The target is a type II toxin-antitoxin system HicB family antitoxin from Bilophila wadsworthia.

Target sequence: MVRYYYAAFIPDEESGFSIFCPDFPEVASQGETVEECIDMAAEAIALSVEEYVKARKPLPEPCRLEEARRRIEKELAELEAPAAGEILYQLISAPIVDLSSGASC

Starting binder sequence: MTRKEHLAKVIASRLRPSLADMPGRDSPDGRRARAAIDRLAESRATEEDLDFLRSFFGDQFRSAFDAIRRAQ

The two are predicted to dock like this:
Amino acid sequence: MVRYYYAAFIPDEESGFSIFCPDFPEVASQGETVEECIDMAAEAIALSVEEYVKARKPLPEPCRLEEARRRIEKELAELEAPAAGEILYQLISAPIVDLSSGASC
Amino acid sequence: MTRKEHLAKVIASRLRPSLADMPGRDSPDGRRARAAIDRLAESRATEEDLDFLRSFFGDQFRSAFDAIRRAQ
């Protein structure tokens, strides 16, 4: 099973990006290029998904792009932490592995 | 704003609600975590602060702490 979650790639003054996911508060990463950021976001989200599955907790429901933008922009405004440029929103695939089925396959 | 500053501010702001929901939030370890989060938000967290926060919050936030340390 695969779910898709938005990640925000927030430009910094150093030609790279900070990466956050509105649906997973615990997820953060970084990258130098958009291609690297896609890979880093996928890895970070996968780690968080693994923790939910191990804890038998329901996964967050993916928000739509409009909500993701609203949450990220509100958060940065409240923290007075403006992006150095236009924020990129990317839909990231998150494979969901059932731990009980992973033991026998 | 630099990447380090962005990561520190956002991650600290996300750690605060997580701490507030923990049963140990008022313990000595919870108070130490609160102080370390405050230092993180100001880009003043030490390596010891980050090690403590990683241990206190467990694996749930490991990508966040890895990102902060890589940005150092």

Every structure here, and the effect of every sequence change, comes from computer prediction rather than measurement.

The first mutant is R3A+Q60K+A67G. In the starting binder, R3 forms salt bridges with the target's D12 and E32 and a hydrogen bond with its Q30, while Q60 rests against target E26 and A67 against S29. Predicted recognition of the target is far poorer. A3 cannot make the salt bridges, K60 only grazes E26, and G67 has no steady contact. Losing the charge pairs is a plausible cause, though glycine may also loosen its helix. The starting design stays on as the parent sequence, the best so far and the one each new mutant is built from.

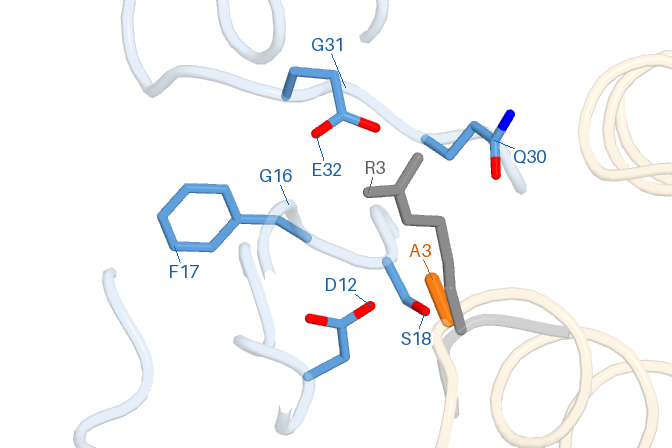
R3A near target D12, Q30 and E32, with the old side chain in gray, the new one in orange and the target's residues in blue. Each close-up shows one of several predicted models, with close polar atoms joined by dashes; a bond that most other predictions lack is treated as absent in the text.

R3Q+R14I+Q60L changes two of the same positions and also binder R14, which lies against the target's F20 and P25, hydrogen bonds to the P25 backbone and pairs with E75. The modelled association deteriorates sharply. No reliable pose emerges, so the new contacts cannot be read, but removing two arginines that face acidic residues is a likely problem.

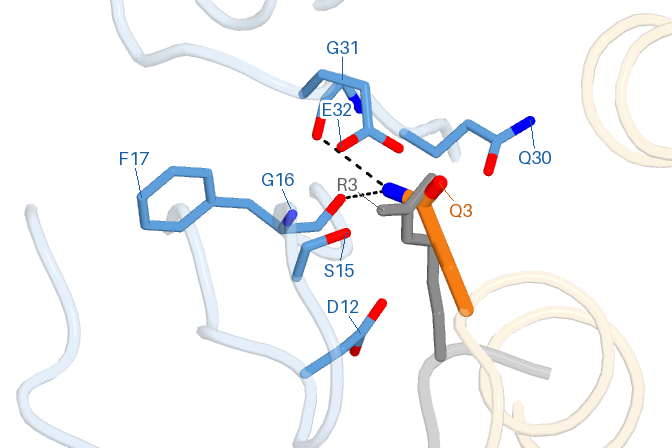
R3Q with target D12, Q30 and E32.

In S13A+R70I, the outgoing serine touches target L79, and the arginine touches Q30 and forms a salt bridge with E36. This mutant is expected to bind about as strongly as the parent sequence. A13 and I70 still reach L79 and Q30, but the bridge to E36 is gone, which suggests that this charge pair is dispensable. Neither swap is kept.

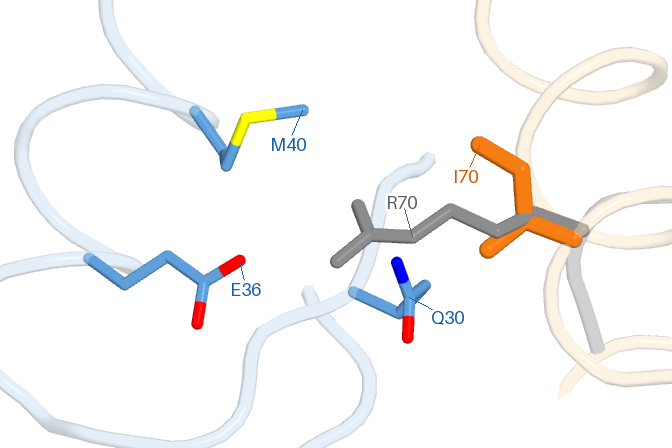
R70I with target Q30, E36 and M40.

A64N enlarges an alanine in the binder's fourth helix that only brushes the target's E26 and A28. Recognition is predicted to be poorer. N64 hydrogen bonds to the E26 backbone and meets A28, while binder S63 loses touch with target A44. The new bond may not repay the cost of taking a polar amide out of water.

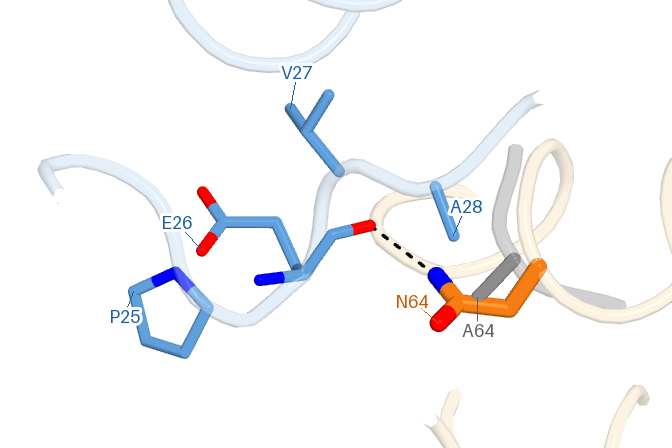
A64N with target P25, E26, V27 and A28.

A64M puts methionine in the same small gap beside target E26 and A28. The association seems to improve in the prediction. M64 settles against both residues, and binder H6 gains a hydrogen bond to target S18. Binder Q60 also bonds to E26, but it did so with asparagine too. The likelier advantage is a flexible, nonpolar side chain that fills the space without needing a polar partner. A64M joins the parent sequence.

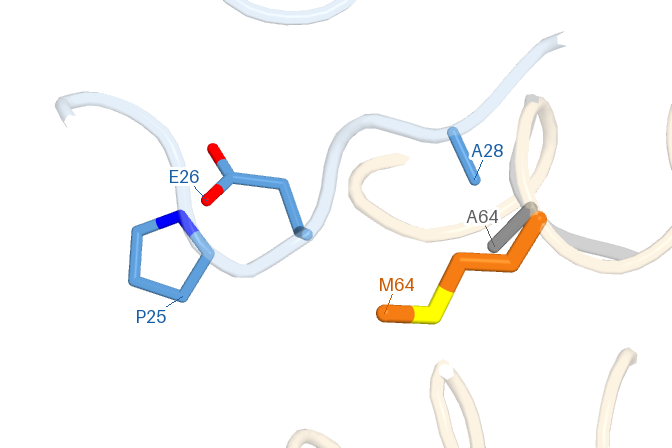
A64M with target P25, E26 and A28.

R14W replaces the arginine in the binder's first helix, which now hydrogen bonds to the backbones of both target C21 and P25, besides lying on F20 and pairing with E75. Predicted binding is much weaker than for the parent sequence. W14 keeps only a contact with P25. A rigid, neutral ring apparently cannot stand in for a long side chain whose charged tip serves several oxygen atoms at once.

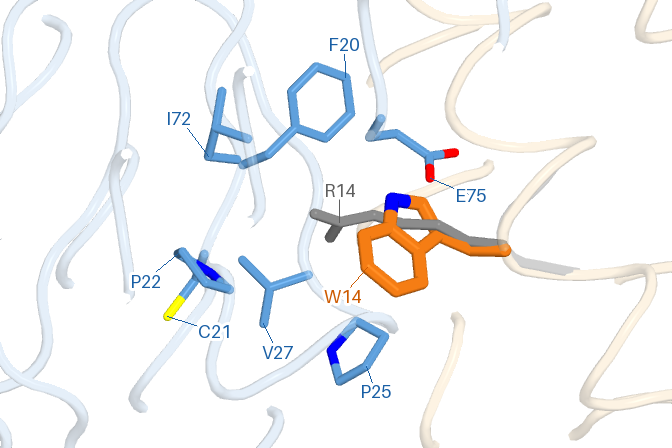
R14W with target F20, C21, P25 and E75.

Next comes R3W+V10L+Q72N. Binder R3 bridges target D12 and E32, V10 sits on the hydrophobic F20 and L79, and Q72 just skims E14. Modelled recognition is far poorer. L10 extends its reach to E75 and L76, and N72 has no steady partner. W3 touches D12 and Q30 but forms no salt bridge, which may outweigh any extra packing, though the three swaps cannot be judged separately. The parent sequence is unchanged.

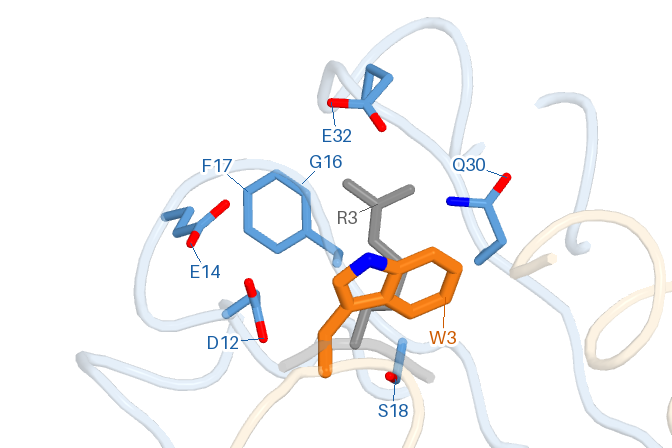
R3W with target D12, Q30 and E32.

Q60Y+M64A+R70P alters three positions on the binder's fourth helix. Q60 hydrogen bonds to target E26, M64 covers E26 and A28, and R70 pairs with E36. The computed association deteriorates. Y60 finds a hydrogen bond to target Y52, but A64 reopens the gap and P70 makes no steady contact. Undoing the helpful methionine could be explanation enough, and proline is also a poor fit for a helix.

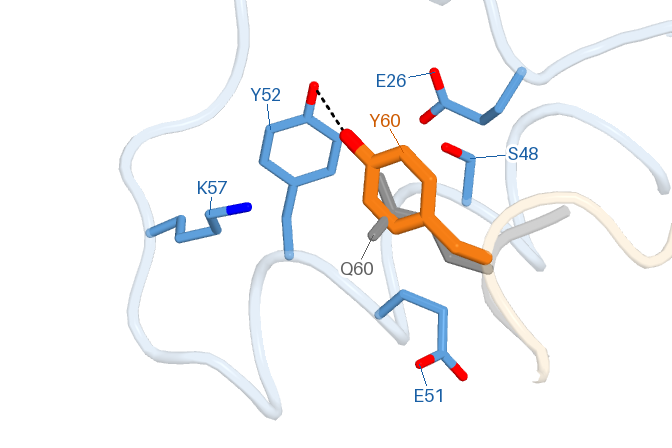
Q60Y with target E26, E51 and Y52.

In K9E+F61L+M64E, the lysine being replaced hydrogen bonds to the backbone of target L79, while F61 and M64 both lean on target E26. This mutant is expected to bind much less strongly than the parent sequence, and it has no dependable pose. One reasonable suspect is E64, which would put a negative charge right beside E26.

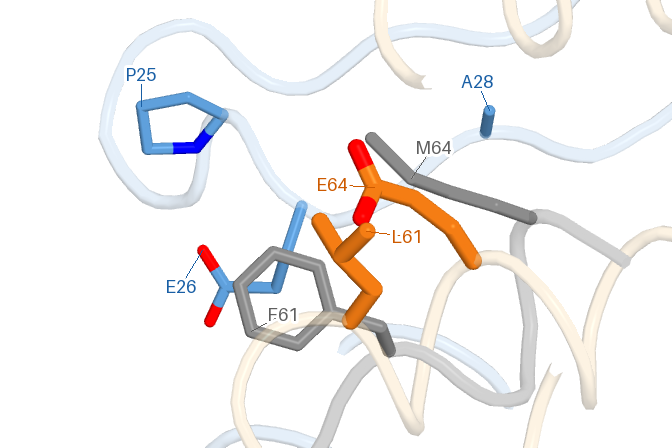
M64E and F61L with target P25, E26 and A28.

R3K+H6A+F61L trades the arginine between target D12 and E32 for another positive residue. It also removes H6, which touches target I10 and hydrogen bonds to S18 and the A81 backbone, and shrinks F61 beside E26. Predicted recognition is far poorer. K3 keeps the salt bridge to E32 but lacks the one to D12 and the hydrogen bond to Q30. A6 makes only glancing contacts, and L61 still meets E26. Positive charge alone may not be enough at position 3, although the other swaps could share the blame.

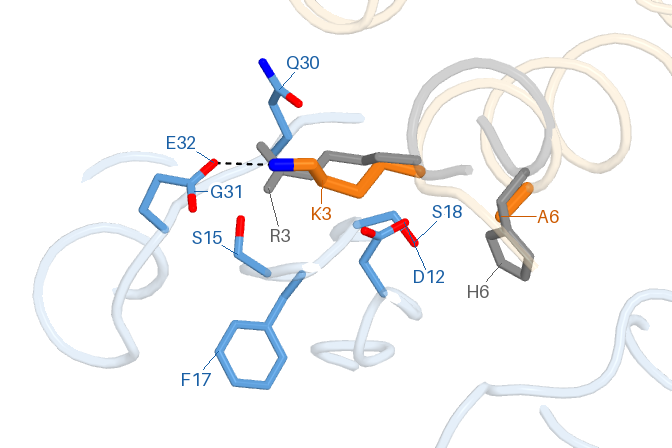
R3K and H6A with target D12, S18, Q30 and E32.

V10K places a charge where the binder's valine rests on target F20 and L79. The association seems to deteriorate in the model. K10 gains a salt bridge to E75 and a hydrogen bond to the P25 backbone, but it leaves L79, and binder L7 loses its hold on S18 and F20. The new polar bonds apparently fail to make up for disturbed hydrophobic packing.

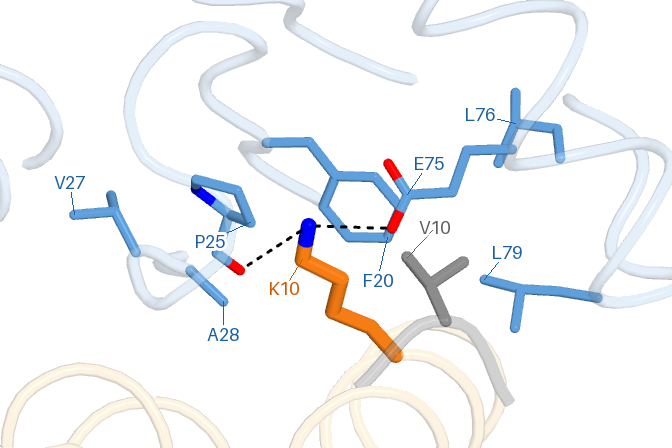
V10K with target F20, P25, E75 and L79.

K4L+H6T+F61Y changes a lysine with no steady target contact, the histidine that reaches target I10, S18 and A81, and the phenylalanine against E26. Binding is predicted to be stronger than for the parent sequence. L4 remains clear of the target, T6 only brushes S18 and F20, and Y61 stays on E26. Nearby, binder M1 gains a backbone hydrogen bond with target E13, and R3 adds contacts with S15 and S18. The start of the binder may be seating better, but no single swap can take the credit. All three are carried forward.

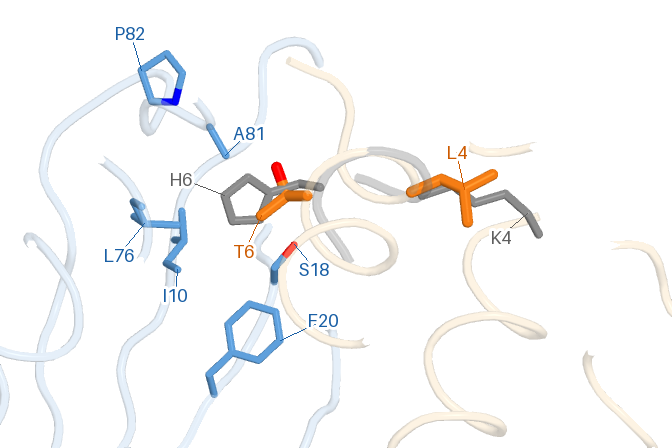
H6T and K4L with target I10, S18, F20 and A81.

Y61N+M64F+A67Y reworks the binder face that covers target E26, A28 and S29: Y61 touches the first, M64 the first two, and A67 the last two. Computed recognition is far poorer, with no trustworthy pose to inspect. Two new aromatic rings may be too bulky for this close approach, and losing the ring at position 61 could also matter.

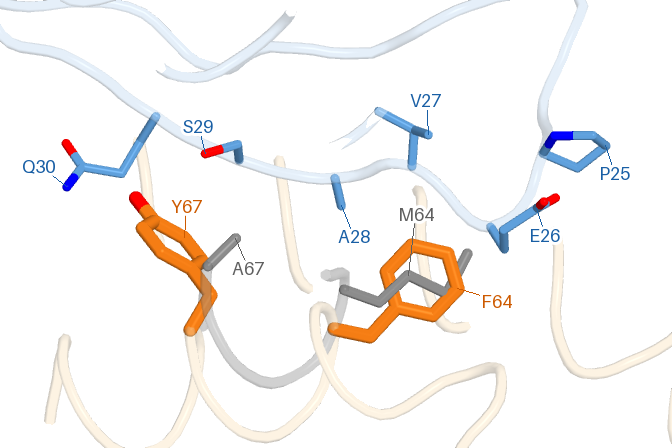
A67Y and M64F with target E26, A28 and S29.

R3Y+Q60E replaces the arginine that bridges target D12 and E32 and the glutamine that hydrogen bonds to target E26. The predicted association deteriorates sharply. Y3 manages a hydrogen bond to E32 but neither salt bridge. E60 pairs with target K57, yet also sits close to the like charge of E26. Both swaps make the binder more negative against an acidic surface, which probably explains the loss.

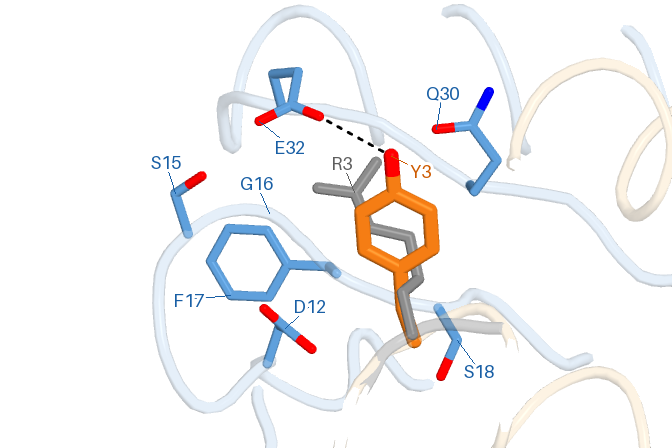
R3Y with target D12, Q30 and E32.

R62A+R69E removes two arginines from the binder's fourth helix. R62 lies against target L47 and pairs with E51, while R69 has no steady partner. This mutant is expected to bind more strongly than the parent sequence. Neither new residue holds a contact with the target. At the far end of the interface, binder T2 now touches E13, T6 rests on S18, and R3 gains a backbone hydrogen bond to S18. The contacts do not really explain the gain, but the bridge to E51 is evidently expendable. Both swaps enter the parent sequence.

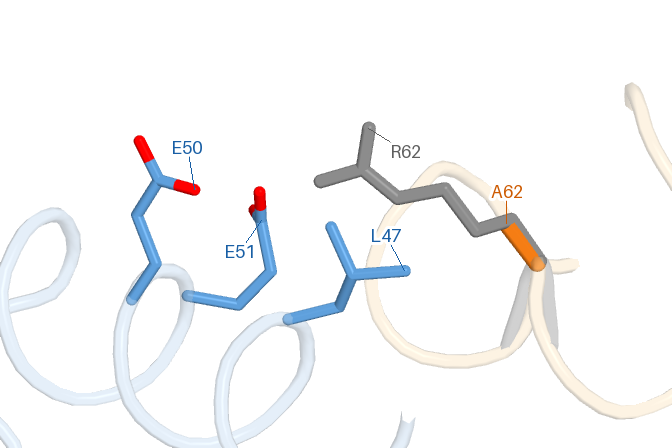
R62A with target L47, E50 and E51.

R14G+Y61R strips away the side chain that ties together target F20, C21, P25 and E75, and replaces the tyrosine on E26. Modelled recognition is far poorer. G14 makes no steady contact, and R61 touches E26 without forming a salt bridge. The emptied site at position 14 is the likelier cause, perhaps compounded by glycine's weak tendency to form a helix.

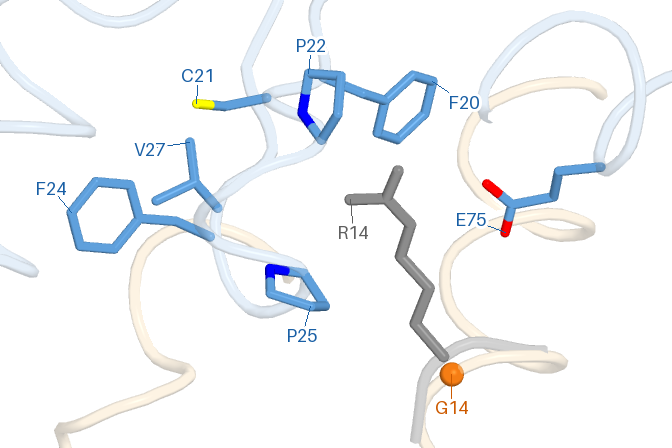
R14G with target F20, C21, P25 and E75.

R14D+A71K reverses the charge facing target E75 and lengthens an alanine that barely reaches target Q30. The association seems to deteriorate greatly in the prediction. D14 still touches P25, but it cannot donate arginine's hydrogen bonds to the target backbone and now brings a negative charge close to E75. K71 has no steady partner, so position 14 is again the main suspect.

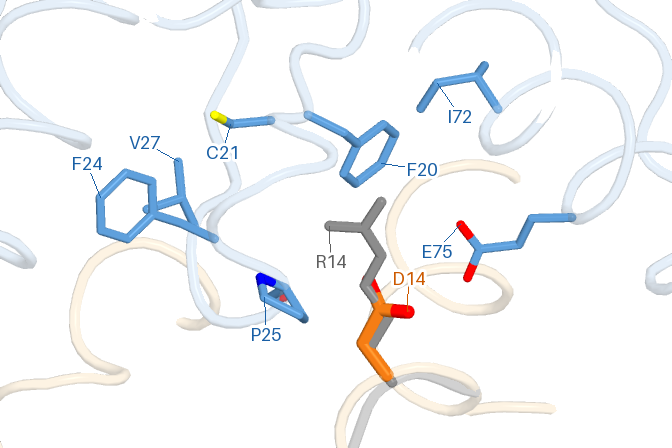
R14D with target F20, P25 and E75.

R14M offers a long, flexible but uncharged replacement for the arginine that lies on target F20 and P25 and bonds to C21, P25 and E75. Predicted binding is much weaker than for the parent sequence. M14 preserves the packing on F20 and P25 but loses the backbone hydrogen bonds and the salt bridge. Binder S13 picks up a hydrogen bond to E75, which is not enough. This single swap is the clearest sign that arginine's charged, hydrogen-bonding tip matters here.

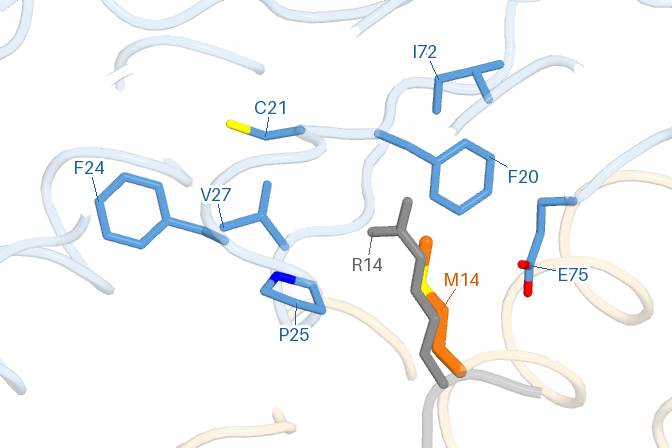
R14M with target F20, C21, P25 and E75.

The best design overall is the parent sequence as it stands after R62A+R69E. It carries K4L+H6T+F61Y+R62A+A64M+R69E, has a confidently modelled interface, and is predicted to bind far better than the start.

Final binder sequence: MTRLETLAKVIASRLRPSLADMPGRDSPDGRRARAAIDRLAESRATEEDLDFLRSFFGDQYASMFDAIERAQ

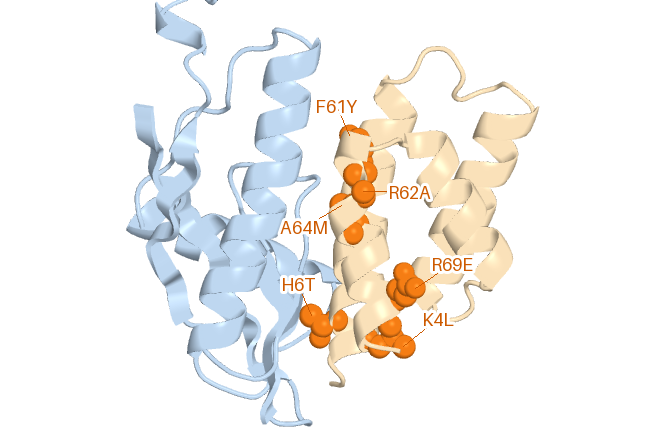
The whole final complex, with the target in pale blue, the binder in pale orange and the side chains that differ from the start as orange spheres.

Against this target, the predictions favor two arginines on the binder's first helix. R14 lies on the target's F20 and P25 while bonding to its backbone and to E75, and every replacement fares far worse, including two tested alone. R3 spans the target's D12, Q30 and E32. Every mutant lacking it also fares far worse, even with lysine in its place, though it is never swapped by itself. Between the arginines, the models favor nonpolar packing on target F20 and L79, with valine preferred to lysine at binder position 10.

On the fourth helix, the predictions favor a flexible hydrophobic side chain at position 64 over target E26 and A28, where methionine beats both alanine and asparagine. The best design surrounds it with a neutral hydrogen-bonding Q60, an aromatic Y61 and a small A67, though the evidence for these comes only from combined swaps. The same caution applies to what seems best avoided: acidic side chains beside target E26 or E75, added rings at binder positions 64 and 67, and glycine or proline within the helices. Salt bridges to target E36 and E51 appear optional, and a new polar bond is not predicted to help when it comes at the expense of good packing.